Substitutions in a minibinder against a TlpA family disulfide reductase

This site on a gammaproteobacterial TlpA family protein disulfide reductase presents two kinds of surface at once. One is a largely hydrophobic helix with charges near its ends, and the other is a patch of loops and short helical stretches mixing aromatic rings, polar groups and exposed backbone. A 64-residue minibinder with three helices was modelled across both. All structures and binding outcomes here were computed, not measured.

Target sequence: MSEPVRPWRRRLLEILVVVTVVAGIQAWRARDLLPADQRTPAPPFALTDLQGRDWSHAALAGRPTVLYFFAPWCGVCAASSPQLRWFHRWRGDDVQVLLVGLDWSHVDELRAYATRHRLGMPVLVGDRGVAADWRIQGYPTYYVIDREGRVARRDVGITTTAGLWMRTVGL

Starting binder sequence: DLRRKLRYLLYFELRQAAAQFYARRRDPDGDPARYNRELFYDRDTGEYTPFGRATLALYAAILA

In silico complex, binder last:
């Protein structure tokens, strides 16, 4: 029998293995999203946020943007919201964060969600057309859009501040 | 406790991937994200499914 691995190294190995497997599953789930190749232009959109302000794809130019798609019933989205708030707090001067609410029955669901989770960034009122154009396959889904308005990164599922940071570095 | 949380995390991610795969095969022309709502949420009652509640509790504990 070989010598046992030290307990803290075994914990680190287990965490690494699970994170790697989860990342692989998420990559598989994301396979039908827009290509994250920095050559694919962001699909056009024109949406209103919860404060009545108009937003379009033109707002994506000039600095990197995390465009985060959620549904008000989505538990994973809700559980990830502190991570998104922390990212916005620490990186919001360098990286724009915009949320897009989808699959809602009444706009008040989005307002309640934004209030409950203390979302300080703009929450855009999305629709089926935007979901289709951005090829949303599940929730949460986010894209990172580069300064030129092209799709640079994509991810699906549980969202962490570290993951957001890693996907925005160098853009 | 950590080991249990990791097992549930893996299970929940696999369950979502399987649901996505199955829903896409059953109705390729429909909303590709509908499996996500069906797995987590009961629109008729306005409550999370048992799977949805377990997933939320786990992710909240991991991310807290």
């Amino acid at each position: 029998m070989s010598e046992p691995v030290r307990p803290w190294r075994r914990r680190l190995l287990e965490i690494l293995v699970v994170v790697t497997v989860v990342a692989g599953i998420q990559a598989w789930r994301a396979r039908d999203l827009l290509p994250a190749d920095q050559r694919t232009p962001a699909p056009p959109f024109a949406l209103t946020d919860l404060q009545g302000r108009d937003w379009s794809h033109a707002a994506l130019a000039g600095r990197p943007t995390v465009l985060y798609f959620f549904a008000p019933w989505c538990g994973v989205c809700a559980a990830s919201s502190p991570q998104l708030r922390w990212f916005h707090r620490w990186r919001g001067d360098d990286v724009q964060v915009l949320l897009v609410g989808l699959d809602w029955s009444h706009v008040d669901e989005l307002r309640a969600y934004a209030t409950r989770h203390r979302l300080g960034m703009p929450v855009l009122v999305g629709d089926r057309g935007v979901a289709a154009d951005w090829r949303i396959q599940g929730y949460p889904t986010y894209y990172v859009i580069d300064r030129e308005g092209r799709v640079a990164r994509r991810d699906v599922g549980i969202t962490t501040t570290a993951g957001l940071w890693m996907r925005t570095v160098g853009l | 406790d950590l080991r249990r949380k990791l097992r549930y995390l893996l299970y929940f991610e696999l369950r979502q991937a399987a649901a996505q795969f199955y829903a896409r095969r059953r109705d390729p022309d429909g909303d590709p994200a509908r499996y996500n709502r069906e797995l987590f949420y009961d629109r008729d009652t306005g409550e999370y499914t048992p799977f949805g509640r377990a997933t939320l509790a786990l992710y909240a504990a991991i991310l807290a």

Each variant was compared with the parent sequence, the best design up to that point. The first, L63T, replaced a leucine in the binder's third helix that lay against target Q83 and I158. Under L63T, predicted binding was worse, and the leucine stayed. The variant could not be placed reliably on the target. Threonine is smaller, more polar and less suited to a helix, any of which may have mattered.

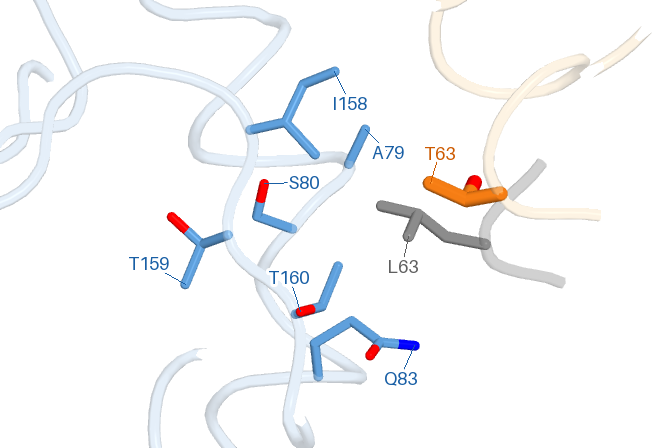
L63T near target Q83 and I158, with the old side chain in gray, the new one in orange and target residues in blue. Each close-up shows one of several predicted models, with close polar atoms joined by dashes; some don't hold up in repeat predictions, and the text doesn't count them.

F21Y and N36Q changed a first-helix ring resting on target W28 and a second-helix amide resting on target W73. With this pair, the binder was predicted to grip the target better, and both entered the parent sequence. The tyrosine stayed on W28, while the glutamine kept W73, reached target G138 and Y139, and hydrogen bonded to the Y139 backbone. Glutamine's extra reach is a plausible reason, although neither substitution was tried alone.

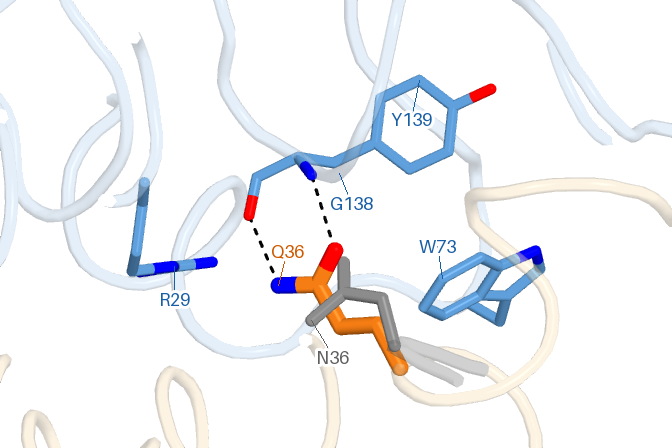
N36Q with target R29, W73, G138 and Y139.

R3L and R37N removed two binder arginines. R3 formed a salt bridge with target E14, close to the like charge of target R11, and R37 lay on target W73 while pairing with target D103. Predicted affinity after these substitutions stood below that of the parent sequence, and they were dropped. The leucine touched target E14 and I15, and the asparagine retained W73. Losing both original salt bridges probably contributed, even though binder R7 took over the pairing with E14.

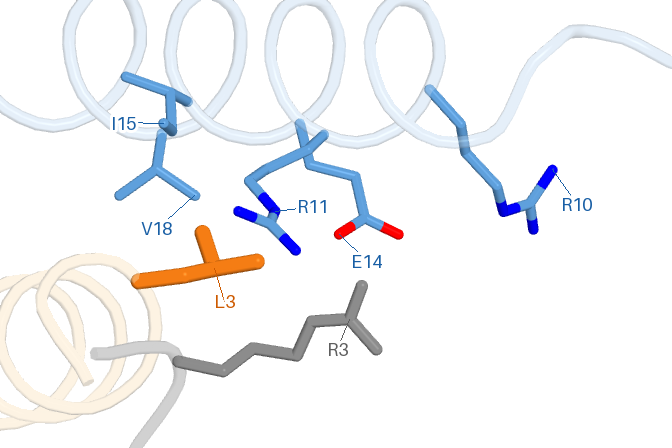
R3L beside target R11, E14 and I15.

R37H altered only the arginine that met target W73 and D103. Under this substitution, modelled binding was worse, so the arginine remained. Histidine still touched the tryptophan but made no salt bridge. It is shorter and mostly uncharged, which suggests that covering W73 was only part of this position's job.

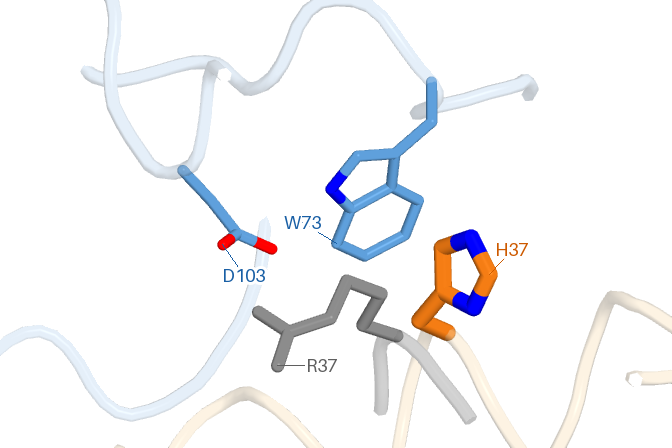
R37H with target W73 and D103.

A17D put an acid in place of a first-helix alanine tucked against target W28 and R29. With A17D, the binder's predicted grip weakened, and alanine was retained. The aspartate formed a salt bridge with R29, but the close packing disappeared, as did the hydrogen bond from binder Q20 to that arginine's backbone. The new charge pair apparently could not repay the disturbance of a snug fit.

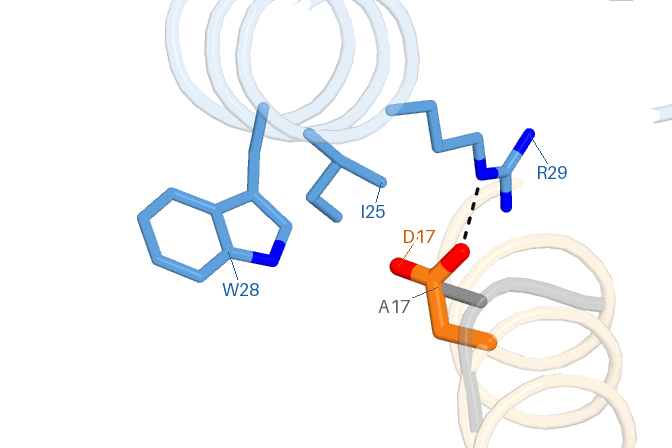
A17D beside target I25, W28 and R29.

Y48A removed a ring that extended from a binder loop onto target G75. Computed affinity after Y48A stood far below that of the parent sequence, which kept its tyrosine. No dependable bound arrangement emerged. Glycine leaves the backbone open to a flat ring, and alanine was probably too small to cover that surface.

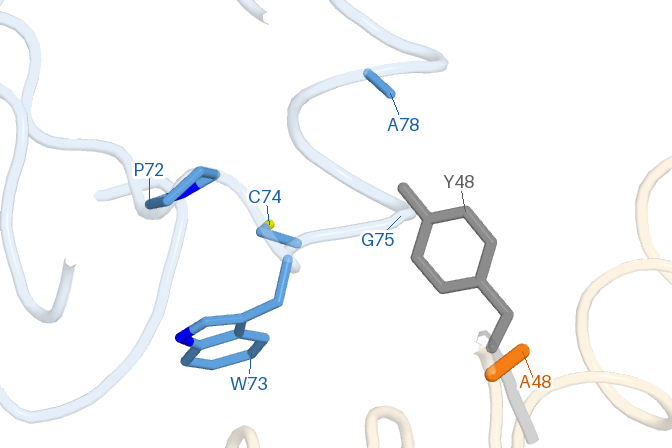
Y48A laid onto the parent's pose, near target W73, C74 and G75.

L56F enlarged a third-helix leucine that touched target A78 and A79. Under L56F, predicted binding was essentially unaffected, and the substitution was not carried forward. Phenylalanine kept both alanines and reached target G75, while binder Y48 lost its contact there. One contact may simply have been traded for another.

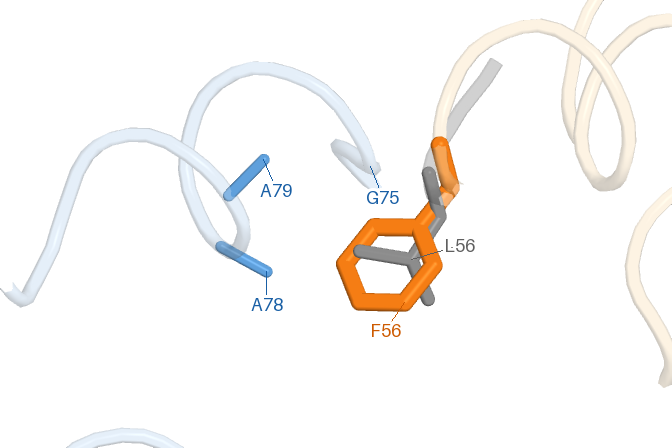
L56F with target G75, A78 and A79.

L10E introduced a charge where the binder's first helix met target V21. With L10E, the binder was expected to grip about as well as before, and the parent sequence was unchanged. Glutamate still lay against the valine, although a few contacts elsewhere were lost. Its methylene groups may have stood in for leucine while the charged tip remained in water.

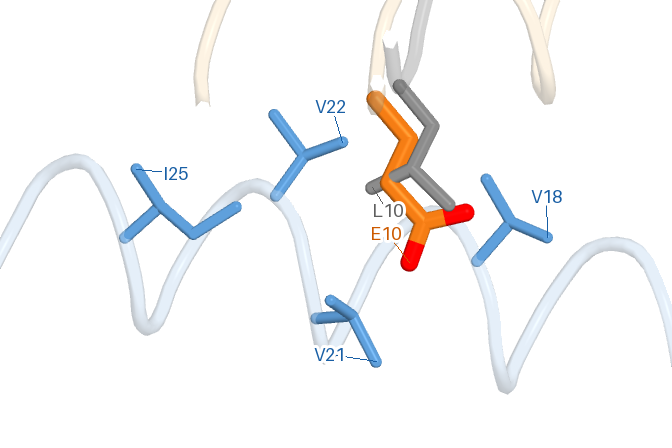
L10E near target V18, V21, V22 and I25.

Q16A and Y59F trimmed a glutamine that grazed target R29 and V76 and a third-helix tyrosine seated on target V76 and I158. Predicted affinity after the pair stood about level with that of the parent sequence, and neither was adopted. Alanine still brushed R29, and phenylalanine kept both hydrophobic partners. In this setting the amide and the hydroxyl appeared dispensable.

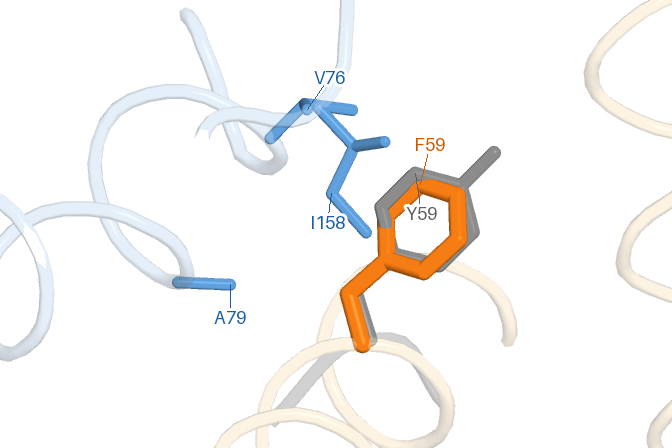
Y59F with target V76, A79 and I158.

R37N and Y59F were then combined, changing the arginine at target W73 and D103 and the tyrosine at target V76 and I158. Under this combination, computed binding was far worse, and it was set aside. Both new residues kept their packing partners, but the D103 salt bridge vanished, and binder F40 and L56 lost contacts. Every variant lacking binder R37 had fared worse, making its loss the likelier cause, though that did not explain the size of this drop.

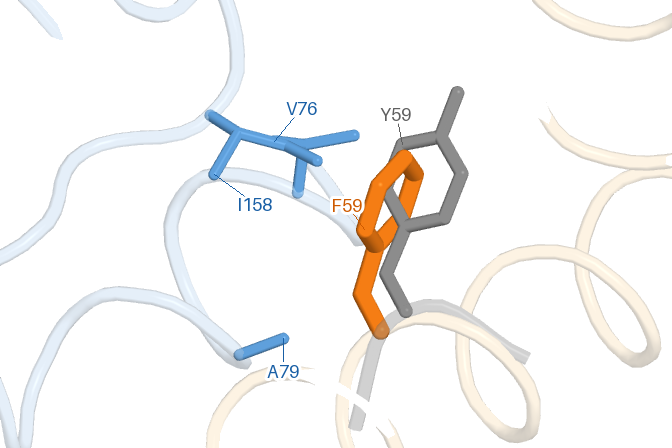
Y59F, from the variant also carrying R37N, beside target V76, A79 and I158.

Y21D exchanged the binder ring on target W28 for a short acid. With Y21D, the binder was predicted to grip far less well, so tyrosine stayed. The complex was too uncertain for contacts to be assigned. Phenylalanine and tyrosine had both rested on the tryptophan, and aspartate presumably offered too little nonpolar surface while being costly to withdraw from water.

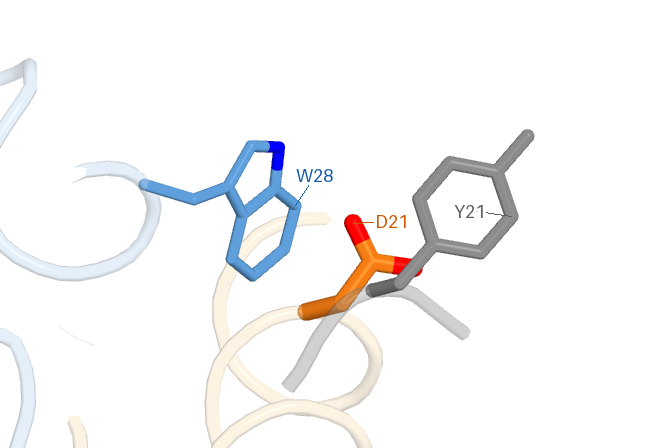
Y21D beside target W28.

L6F and R24K changed opposite ends of the binder's first helix. The leucine touched target I15 and V18, and the arginine paired with target D32 near the positive charge of target R31. Modelled affinity after these substitutions was roughly level with that of the parent sequence, and neither was kept. Phenylalanine added target V19, while lysine preserved the salt bridge and hydrogen bonded to target Q137. Each retained its predecessor's chemical character, which probably explains the tolerance.

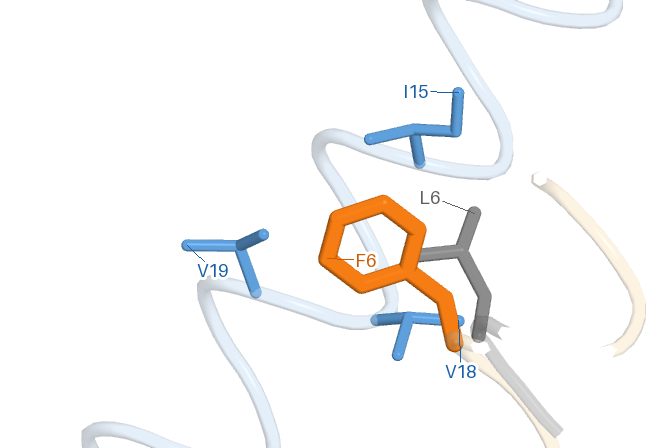
L6F with target I15, V18 and V19.

Y21Q and Y48N replaced the binder rings on target W28 and G75 with amides. Under the pair, predicted binding was far worse, and both tyrosines were retained. The binder found no trustworthy placement. The two effects could not be separated, but the result agreed with the earlier single substitutions in suggesting that these surfaces need broad rings.

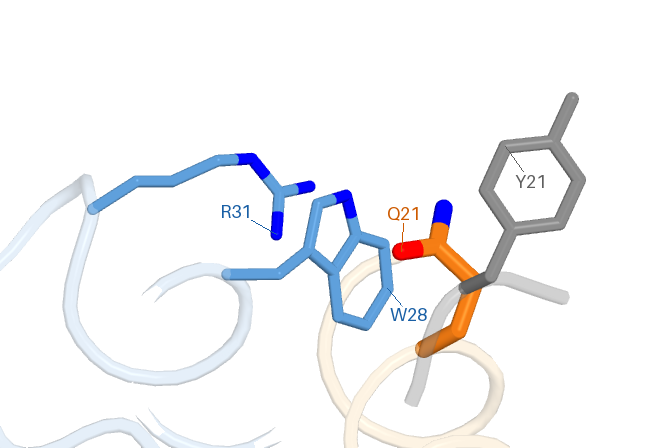
Y21Q near target W28 and R31.

R24M and R43Q neutralized the arginine paired with target D32 and a loop arginine that only skimmed target S105. With these substitutions, the binder's computed grip was poorer, and both arginines stayed. Methionine made only glancing contact with target D32 and Q137, and glutamine had no consistent partner. Since lysine had been tolerated at binder position 24, the lost salt bridge is a reasonable suspect, although R43Q may have shared the cost.

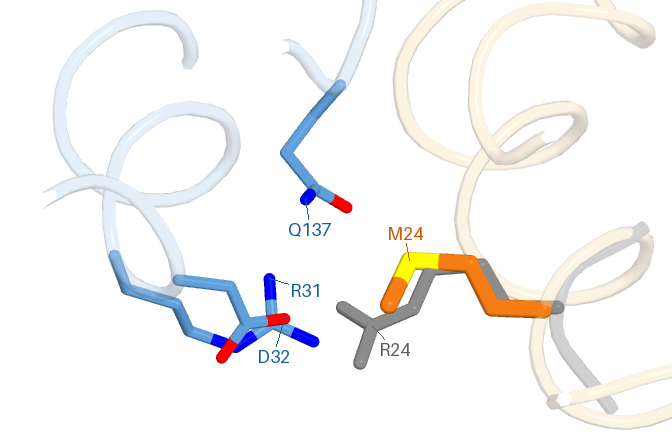
R24M with target R31, D32 and Q137.

D27N and D42N converted two binder loop acids, neither in steady contact with the target, into amides. Predicted affinity after the pair stood above that of the parent sequence, and both were carried forward. Neither asparagine engaged the target. Elsewhere, binder R3, L9 and L10 gained contacts with target R11, I158 and V22, respectively, while binder L2, L6 and Q20 lost others. These shifts gave no clear explanation, and altered loop shape or overall charge may have been responsible.

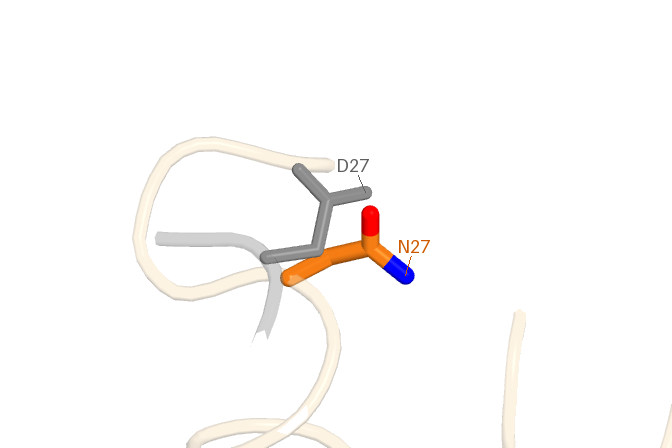
D27N, with no target residue near enough to be drawn.

R3Q and D31S were made on this new parent sequence. The arginine lay against target R11 and I15 and paired with target E14, whereas the loop aspartate scarcely reached target R128. Under these substitutions, modelled binding was far worse, and they were discarded. No reliable complex was obtained. The arginine had more contacts to lose, but an effect of D31S on its loop could not be excluded.

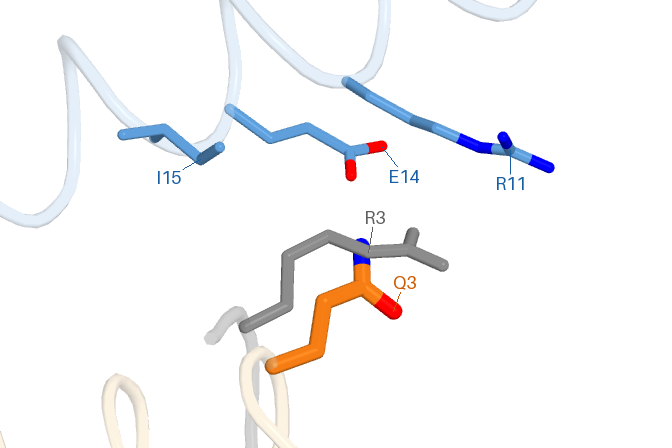
R3Q laid onto the parent's pose, beside target R11, E14 and I15.

L10G and A33R changed a leucine now resting on target V22 and a second-helix alanine against target Y139. With the pair, the binder was predicted to grip far more weakly, and neither was kept. Glycine hardly met target V22 and I25, while arginine spread across target I136, Q137 and Y139. Binder E13 also lost its hydrogen bond to target Q26. Glycine may have loosened the first helix and removed packing that even glutamate had supplied, or the bulky arginine may have shifted the fit.

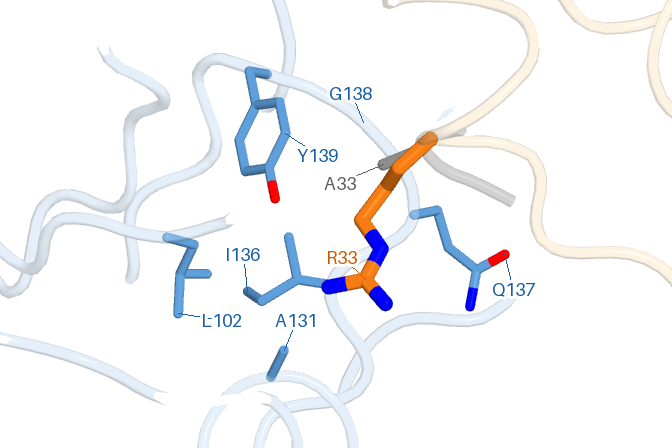
A33R near target I136, Q137, G138 and Y139.

F12W and Y48L altered a phenylalanine on target V76 and I158 and the loop tyrosine, which now covered target G75 and hydrogen bonded to the target backbone at W73 and G75. Computed affinity after these substitutions stood far below that of the parent sequence, and both were rejected. Neither new side chain held a lasting contact. Leucine lacks the flat face and the hydroxyl of tyrosine, consistent with the other losses at binder position 48, and tryptophan may also have been too large for its space.

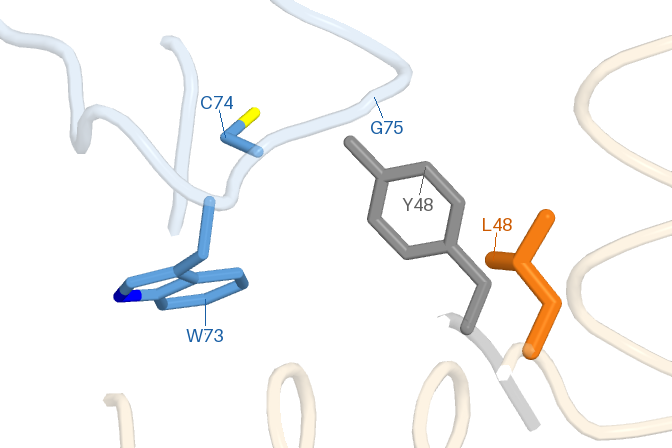
Y48L with target W73, C74 and G75.

A60R lengthened a third-helix alanine that had no regular contact with the target. Under A60R, predicted binding was better, and the substitution was kept. The arginine only brushed target A79, so direct contacts did not explain the gain. Like D27N and D42N, it shifted the binder's net charge in the positive direction, which may have helped.

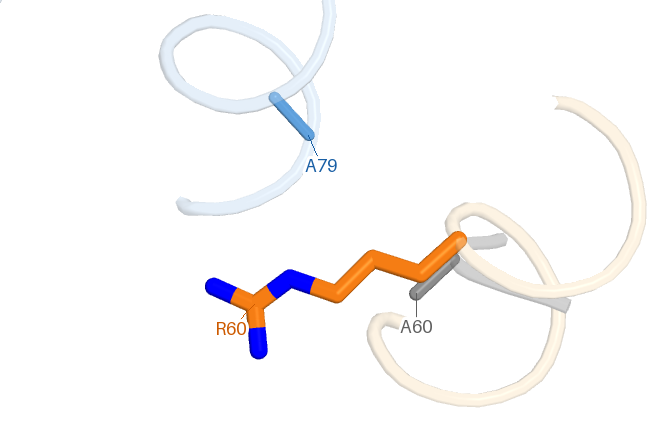
A60R beside target A79.

That variant was the best design overall. It carried F21Y, D27N, N36Q, D42N and A60R, had a confidently modelled interface, and was predicted to bind far better than the starting sequence.

Final binder sequence: DLRRKLRYLLYFELRQAAAQYYARRRNPDGDPARYQRELFYNRDTGEYTPFGRATLALYRAILA

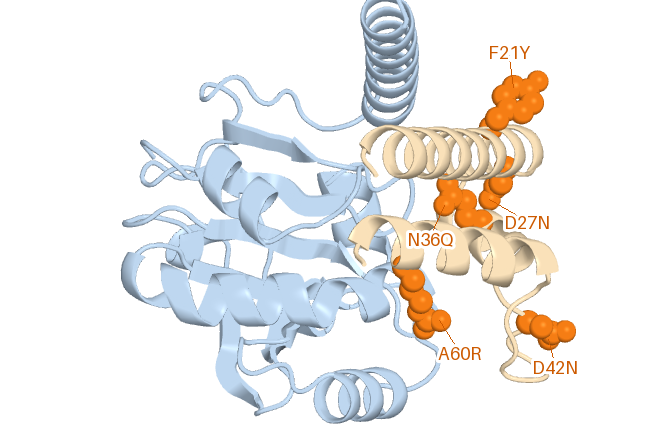
The final complex, with the target in pale blue, the binder in pale orange and side chains that differ from the start as orange spheres.

Taken together, the predictions favored aromatic rings at two separate places on the binder: position 21 against target W28, and a tyrosine at 48 over the backbone of target G75. They also favored long, positive side chains opposite the target's acids, with binder R37 at D103, R3 at E14, and arginine or lysine at position 24 for D32. Of these charged positions, only 37 was tested alone. Glutamine at binder position 36, adopted together with Y21, reached the backbone of the target loop spanning Q137 to Y139.

Around those positions, the modelled interface relied largely on nonpolar packing. Binder L6, L9, L10 and L14 followed the target helix, F12, L56, Y59, I62 and L63 covered the surface around target V76 and I158, and F40 and Y41 met target W73. The small binder A17 fitted against target W28 and R29, with binder E13 and Q20 supplying polar partners for that arginine.

The predictions argued against removing the rings at binder positions 21 and 48, neutralizing the salt bridges, or placing aspartate at 17 or threonine at 63. Glycine at 10, arginine at 33 and tryptophan at 12 remained suspect, each having appeared only in a pair. Variants with extra bulk at 6 or 56 brought no predicted gain, whereas neutralizing the loop acids at 27 and 42 and adding arginine at the interface's edge were favored for reasons the contacts left open.